A binder for this site on a TetR/AcrR family transcriptional regulator from Actinomycetes has to solve two chemical problems at once. It must cover a helical surface of small and nonpolar side chains, and it must accommodate the aspartates, glutamates and many arginines that surround that surface. All structures and effects on binding described here are inferred by computation, not observed in experiments.

Target sequence: MARPVDHEKRAELLAEVVEYLDRHGVAELSLRKAGAELGTSARMLVYYFGTKEALVAEALASTRPDVDTYFDAADDHEGLLAIALATWGEMVRGRQRRGVRLLLETMSLAARPKHPHRPFAVEQVQVWVGPLTTAFERLGHPHADAEARATALVSGLRGLALDRYVTRDPHRTDAAARTLIEAVIAERVPH

Starting binder sequence: STAELNEILSEIFETLLFLARKFKKAGDHPSLSAVLSAIKAVADAFPALARASDDDDDDDDDD

The binder has 63 residues, forming two helices and an aspartate-rich tail. In helix 1, binder F13 and L17 lie against the target surface formed by Y70, I83 and A86, while binder E7, E11 and E14 pair with target R95. In helix 2, binder L36, I39, A43 and F46 follow the target from G79 to G94. The tail reaches several target arginines. Each mutant is compared with the parent, meaning the best design up to that point.

The mutation L36Y is expected to enhance affinity. The binder's leucine, in helix 2, rests against target G79 alone. Tyrosine keeps that contact, extends to target E78, and hydrogen-bonds to the backbone of target A73 and D75. A glycine leaves room for a ring to lie close to the target helix, and the hydroxyl can reach polar backbone atoms in the adjoining loop, a combination that plausibly explains the gain. This mutant becomes the parent.

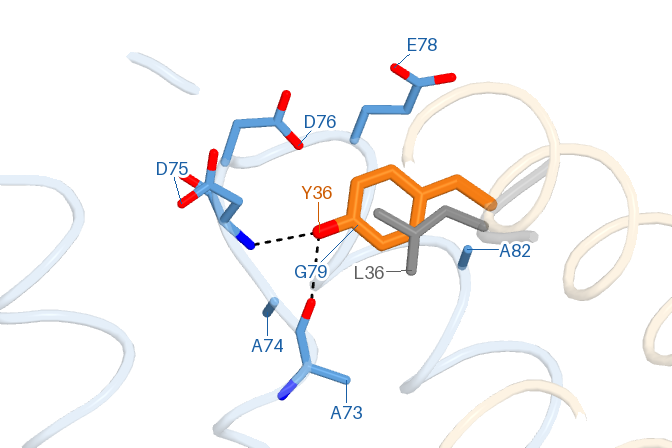
L36Y beside target A73, D75, E78 and G79, with the old side chain in gray, the new one in orange and target residues in blue. Each close-up shows one of several predicted models, with close polar atoms joined by dashes; the text counts only contacts that most of the models share.

With L32I, predicted affinity falls. Binder L32, in helix 2, leans against target D75, whereas isoleucine makes no lasting contact with the target. The two residues are isomers, so the difference is probably one of shape: branching at the β-carbon moves bulk toward the binder's own backbone and suits a helix less well. Leucine is retained.

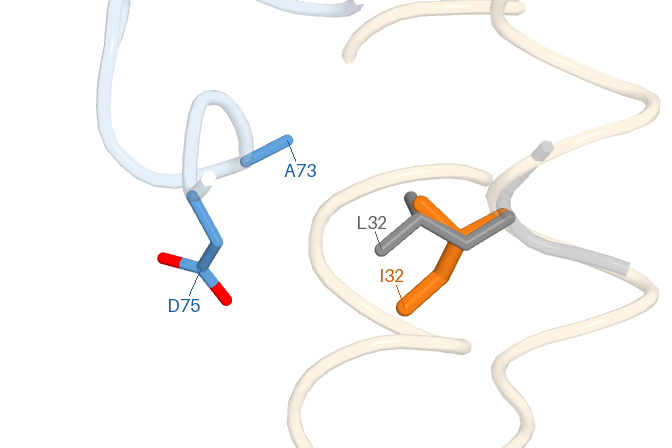
L32I with target A73 and D75.

The triple mutant R21H/Y36S/D60V is disfavored by the calculation. Serine at binder position 36 only grazes the target and loses the tyrosine's hydrogen bonds to the backbone of target A73 and D75. In helix 1, H21 gives up the arginine's contact with target A73, instead touching target T69 and hydrogen-bonding to target D72. Tail position 60 is marginal as either residue. The binder also shifts, and its L17 separates from target I83. Loss of the tyrosine is a likely contributor, although the three mutations cannot be separated. None is carried forward.

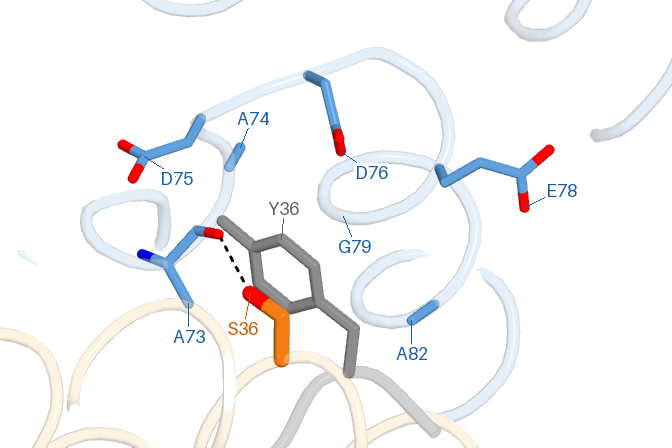
Y36S with target A73, D75, E78, G79 and A82.

A50G leaves predicted affinity essentially unchanged. In this parent, binder A50, late in helix 2, only brushes target R93, and glycine has no persistent contact. Removing a methyl group that covers so little of the target appears to cost little, and the parent keeps its alanine.

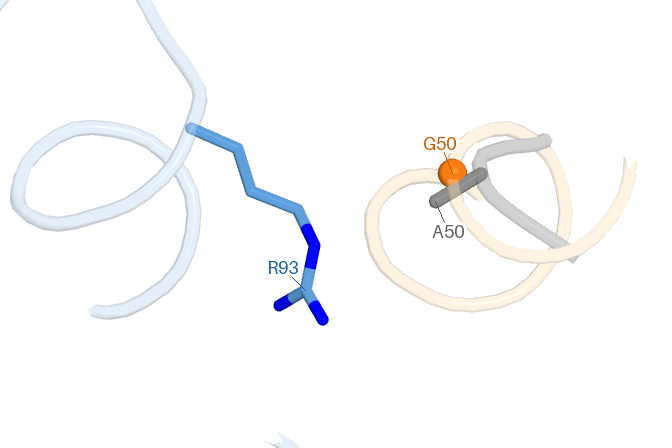
A50G next to target R93.

For E11A/E14Q/Y36E, predicted affinity falls sharply. The first two mutations remove the salt bridges from binder helix 1 to target R95. The third replaces the tyrosine with a carboxylate at a position that faces acidic target D75 and E78. The binder is modelled in a different pose altogether, with its Q14 against target A54, A57 and F120 and its E36 paired with target R10. These new contacts are better read as a sign that the original fit is lost than as useful alternatives. Lost attraction and added repulsion could both contribute, and the parent stands.

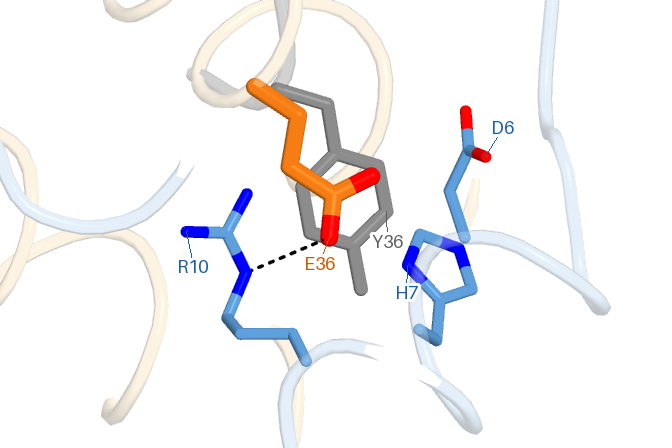
Y36E near target D6, H7 and R10, with the old binder laid onto the new pose.

The calculation favors H29K/A38G/P47A, a set of mutations in helix 2. Binder H29 is barely within reach of target D75, but the longer, positively charged lysine forms a salt bridge with it. Position 38 has no stable target contact as alanine or glycine. Binder P47 skims target R93 and D174, and alanine skims only D174, although removing a proline may let the helix form more regularly. Elsewhere, binder N6 gains a hydrogen bond to target R93 and binder A50 meets target P170. The new charge pair and the proline removal are both reasonable explanations, but neither is tested alone. All three mutations pass into the new parent.

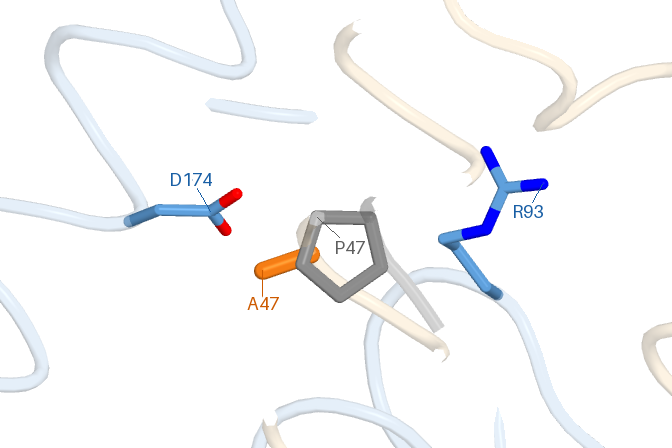
P47A with target R93 and D174.

R21H/A43V/D58V is predicted to be harmful. Binder R21 lies across target D72 and A73, and histidine retains only D72. Valine at binder position 43 touches the same target residues as alanine, L85 and A86, so its extra bulk finds no new partner. V58 in the tail comes only faintly into contact with target R97 and R101. Binder A20 also loses target A73, and binder F46 loses target E90. A slightly loosened fit along both helices would be consistent with this, but no single mutation can be blamed. The mutant is set aside.

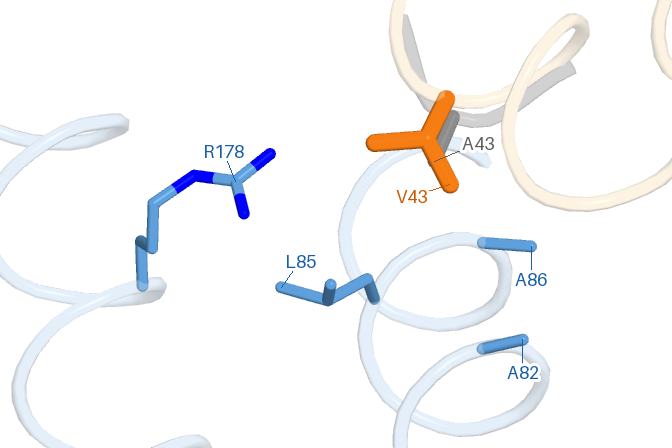
A43V among target A82, L85, A86 and R178.

D58L has no appreciable effect on predicted affinity. The aspartate in the binder's tail has no regular partner in the parent. Leucine settles against target R97, and neighboring binder D59 gains a salt bridge to target R101. Such contacts may be worth little because a flexible tail has to give up freedom to make them. The mutation is not adopted.

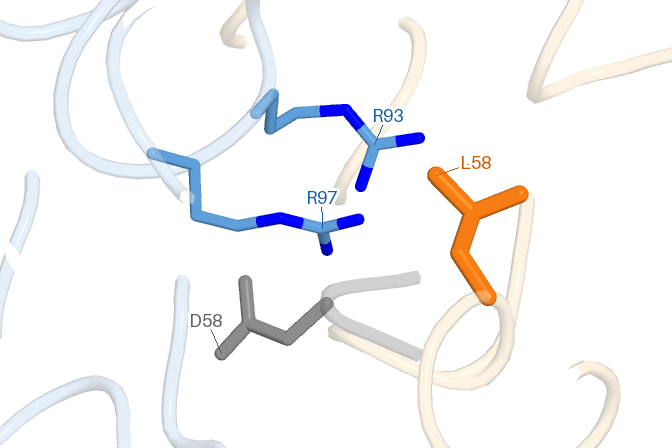
D58L near target R93 and R97, with the old binder laid onto the new pose.

N6Y/R21Y/A43F is expected to reduce affinity greatly. Tyrosine at binder position 6 still touches target R93 but lacks the asparagine's hydrogen bond to it. Y21, like the histidine in the preceding mutant at that position, keeps target D72 and loses A73. F43 keeps target L85, leaves A86, and reaches W88 and R178. Binder A20 and A50 meanwhile lose target A73 and R93, respectively. A large ring where alanine sits close to the target helix may hold the surfaces apart, although the other two mutations could share the cost. The parent is unchanged.

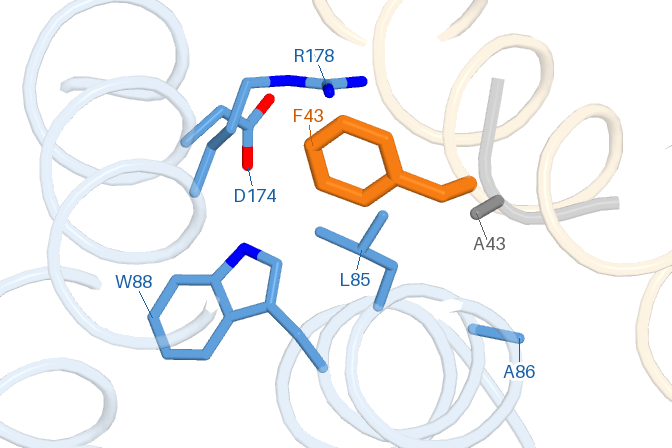
A43F with target L85, A86, W88 and R178.

The combination E7D/F46H/D57Q is predicted to be harmless, though no improvement. In helix 1, the shorter D7 preserves the salt bridge to target R95 while giving up the glutamate's close side-chain contact. In helix 2, binder F46 covers target G89, E90, R93 and G94. Histidine still covers G89 and R93 and hydrogen-bonds to E90, so a polar interaction may compensate for the smaller ring. Q57 in the tail hardly reaches target R97. These mutations are not kept.

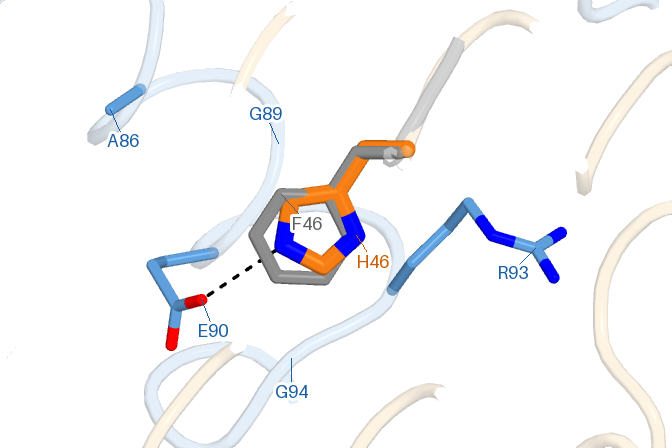
F46H with target G89, E90, R93 and G94.

Predicted affinity holds steady with N6D/E7D/D61G. Binder D6 exchanges the asparagine's hydrogen bond to target R93 for a salt bridge, and D7 again pairs with target R95. Glycine at tail position 61 removes a salt bridge to target R101, and binder A50 loses touch with target R93. The changes may offset one another, or each may be small, as is common for exposed charge pairs that compete with water. The parent is retained.

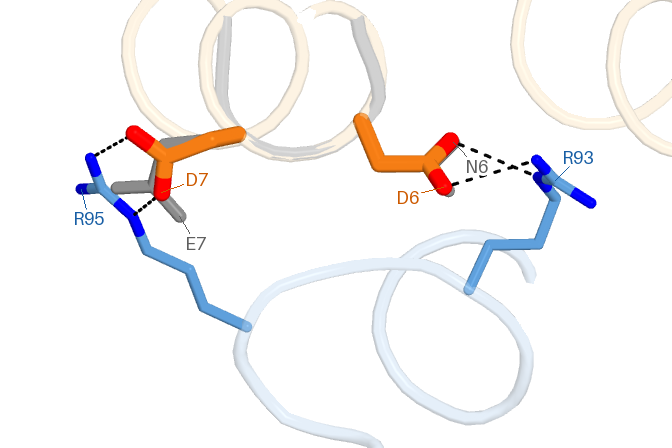
N6D/E7D beside target R93 and R95.

The calculation is indifferent to D57Q/D58V/D61Q, which removes three negative charges from the binder's tail. D57 and D58 have no consistent partners in the parent, D61 pairs with target R101, and none of the replacements holds on to the target. This part of the tail therefore seems to contribute little. The result also makes D58V a less likely cause of the loss predicted for R21H/A43V/D58V. The tail stays as it is.

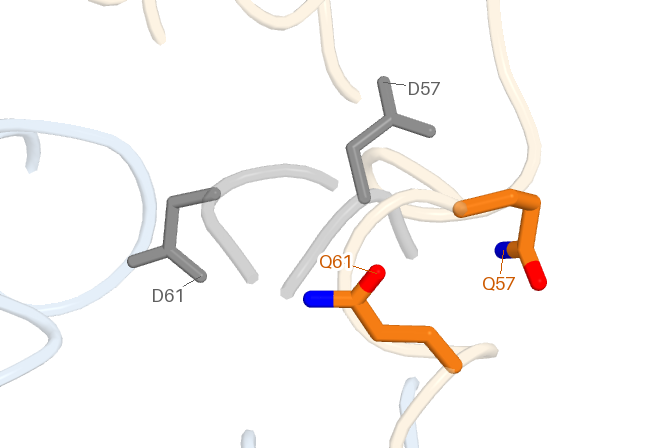
D61Q and D57Q, with the old binder laid onto the new pose and no target residue close enough to be drawn.

F13D is strongly disfavored by the calculation. The binder's phenylalanine, in the middle of helix 1, spans target Y70, A86 and E90, whereas aspartate touches only A86. The pose shifts, and polar interactions earlier in the helix go with it: binder N6 loses its hydrogen bond to target R93, E7 its salt bridge to target R95, and S10 its hydrogen bond to the R95 backbone. The mutation both strips away nonpolar surface and puts a negative charge near target E90. As a single change, it suggests that the ring anchors the helix and positions its polar neighbors. F13 is kept.

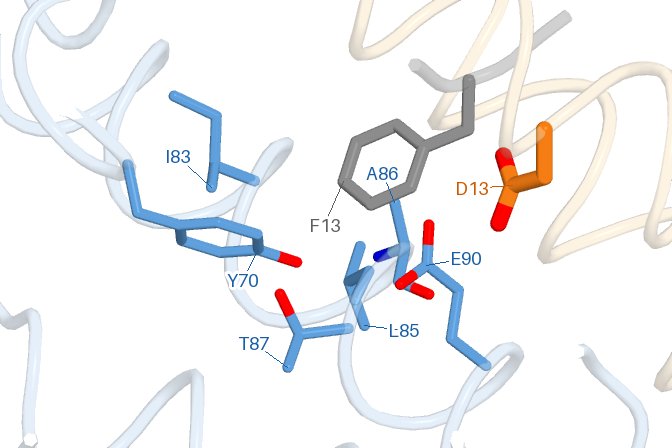
F13D with target Y70, I83, A86 and E90.

N6E makes little difference to predicted affinity. Binder N6 hydrogen-bonds to target R93, while glutamate stays against R93 and forms salt bridges to both it and target R97. Together with the aspartate mutant, this suggests that the position accepts an acid without profiting from it, perhaps because the cost of shedding water offsets the attraction. Asparagine remains in the parent.

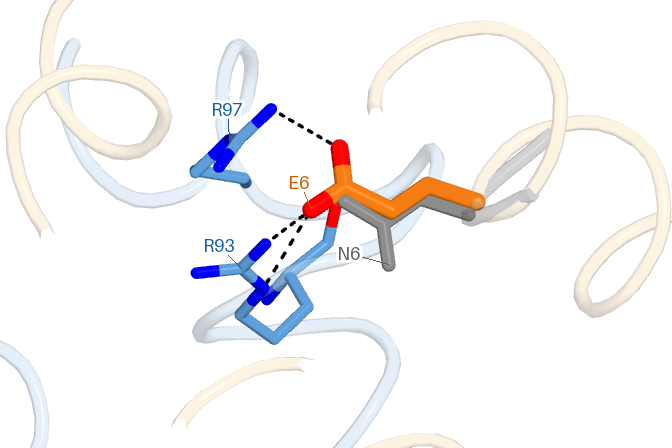
N6E with target R93 and R97.

On its own, D61Q is neutral in the calculation. The salt bridge from the binder's tail to target R101 disappears, and glutamine finds no other partner. This isolates what the combined mutants at position 61 imply, that the charge pair is dispensable in the model. With nothing gained, the mutation is not carried forward.

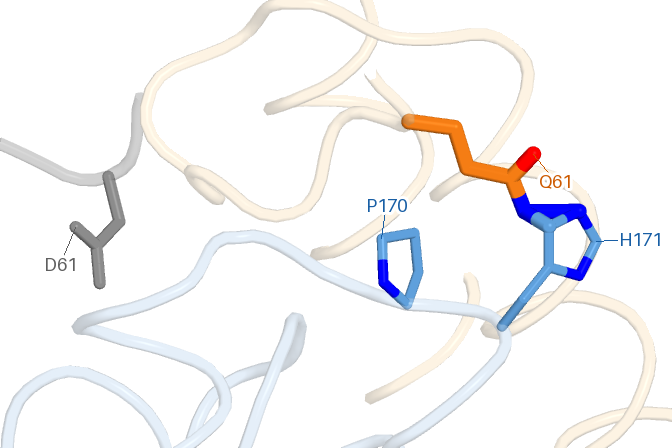
D61Q near target P170 and H171, with the old binder laid onto the new pose.

A20L is expected to reduce affinity. Alanine and leucine at this position in binder helix 1 both contact target A73, but the neighbors rearrange around the larger residue. Binder R21 loses target D72 and A73, and binder K24 loses its hydrogen bond to the backbone of target A74, although it gains a salt bridge to target D75. Leucine probably takes up more room than this close approach allows, displacing the target loop or the helix beside it. Alanine is retained.

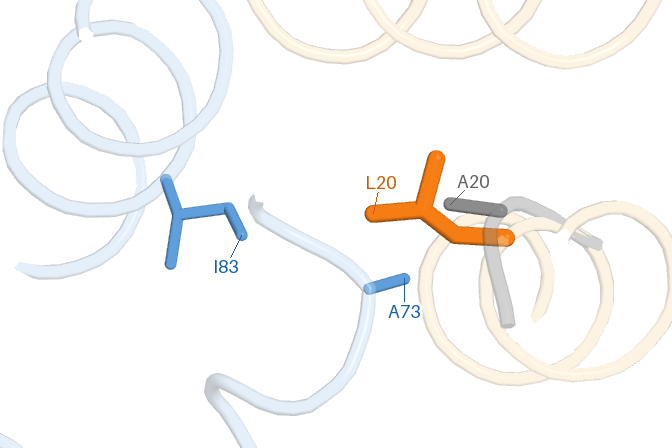
A20L with target A73 and I83.

Predicted affinity drops steeply for S10E/F13D/L32F. In the parent, binder S10 hydrogen-bonds to target E90 and the backbone of target R95, F13 covers target Y70, A86 and E90, and L32 touches target D75. The mutant cannot be placed on the target with any confidence, so its contacts cannot be interpreted. F13D is already very costly alone, and a further acid near target E90 could add repulsion, but the separate effects of S10E and L32F are unknown. The mutant is discarded.

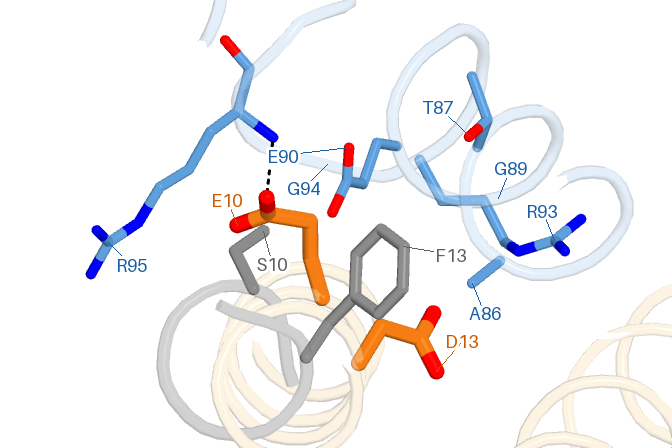
S10E/F13D with target A86, E90, R93 and R95.

The best design overall is the starting binder with H29K/L36Y/A38G/P47A. Its predicted affinity is far higher than that of the start, and its interface is modelled with confidence.

Final binder sequence: STAELNEILSEIFETLLFLARKFKKAGDKPSLSAVYSGIKAVADAFAALARASDDDDDDDDDD

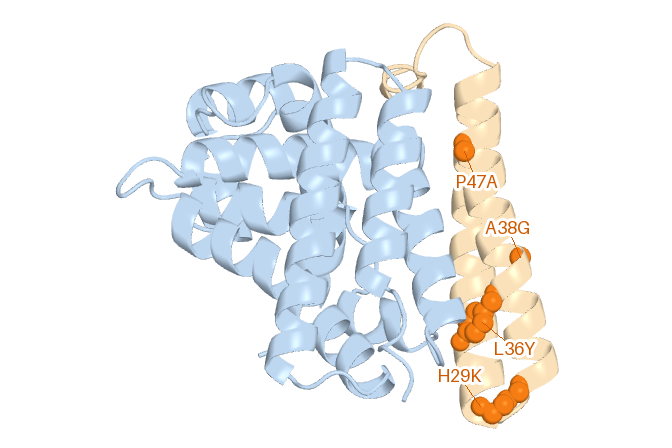
The whole final complex, with the target in pale blue, the binder in pale orange and the side chains that differ from the start as orange spheres.

For this target, the predictions favor a large nonpolar ring at binder position 13, against target Y70 and A86, and a tyrosine at binder position 36 that lies over target G79 and hydrogen-bonds to the backbone of A73 and D75. Near that loop they prefer leucine to isoleucine at binder position 32 and alanine to leucine at position 20. On the weaker evidence of combined mutations, they also favor binder K29 opposite target D75, A47 in place of proline, a small residue at position 43, retention of R21, and acids at positions 11 and 14 facing target R95. Binder L17 and I39 add nonpolar contact around target I83, and binder D44 pairs with target R178, though none of these is varied.

The calculation allows more freedom at binder positions 6, 7 and 46, where acids at the first two and histidine at the third are tolerated, and at tail positions 57, 58 and 61. Extra salt bridges to the peripheral target arginines bring no predicted benefit. The changes to avoid are an acid in place of binder F13 and, probably, loss of the Y36 ring or added bulk where the binder's alanines sit close against the target.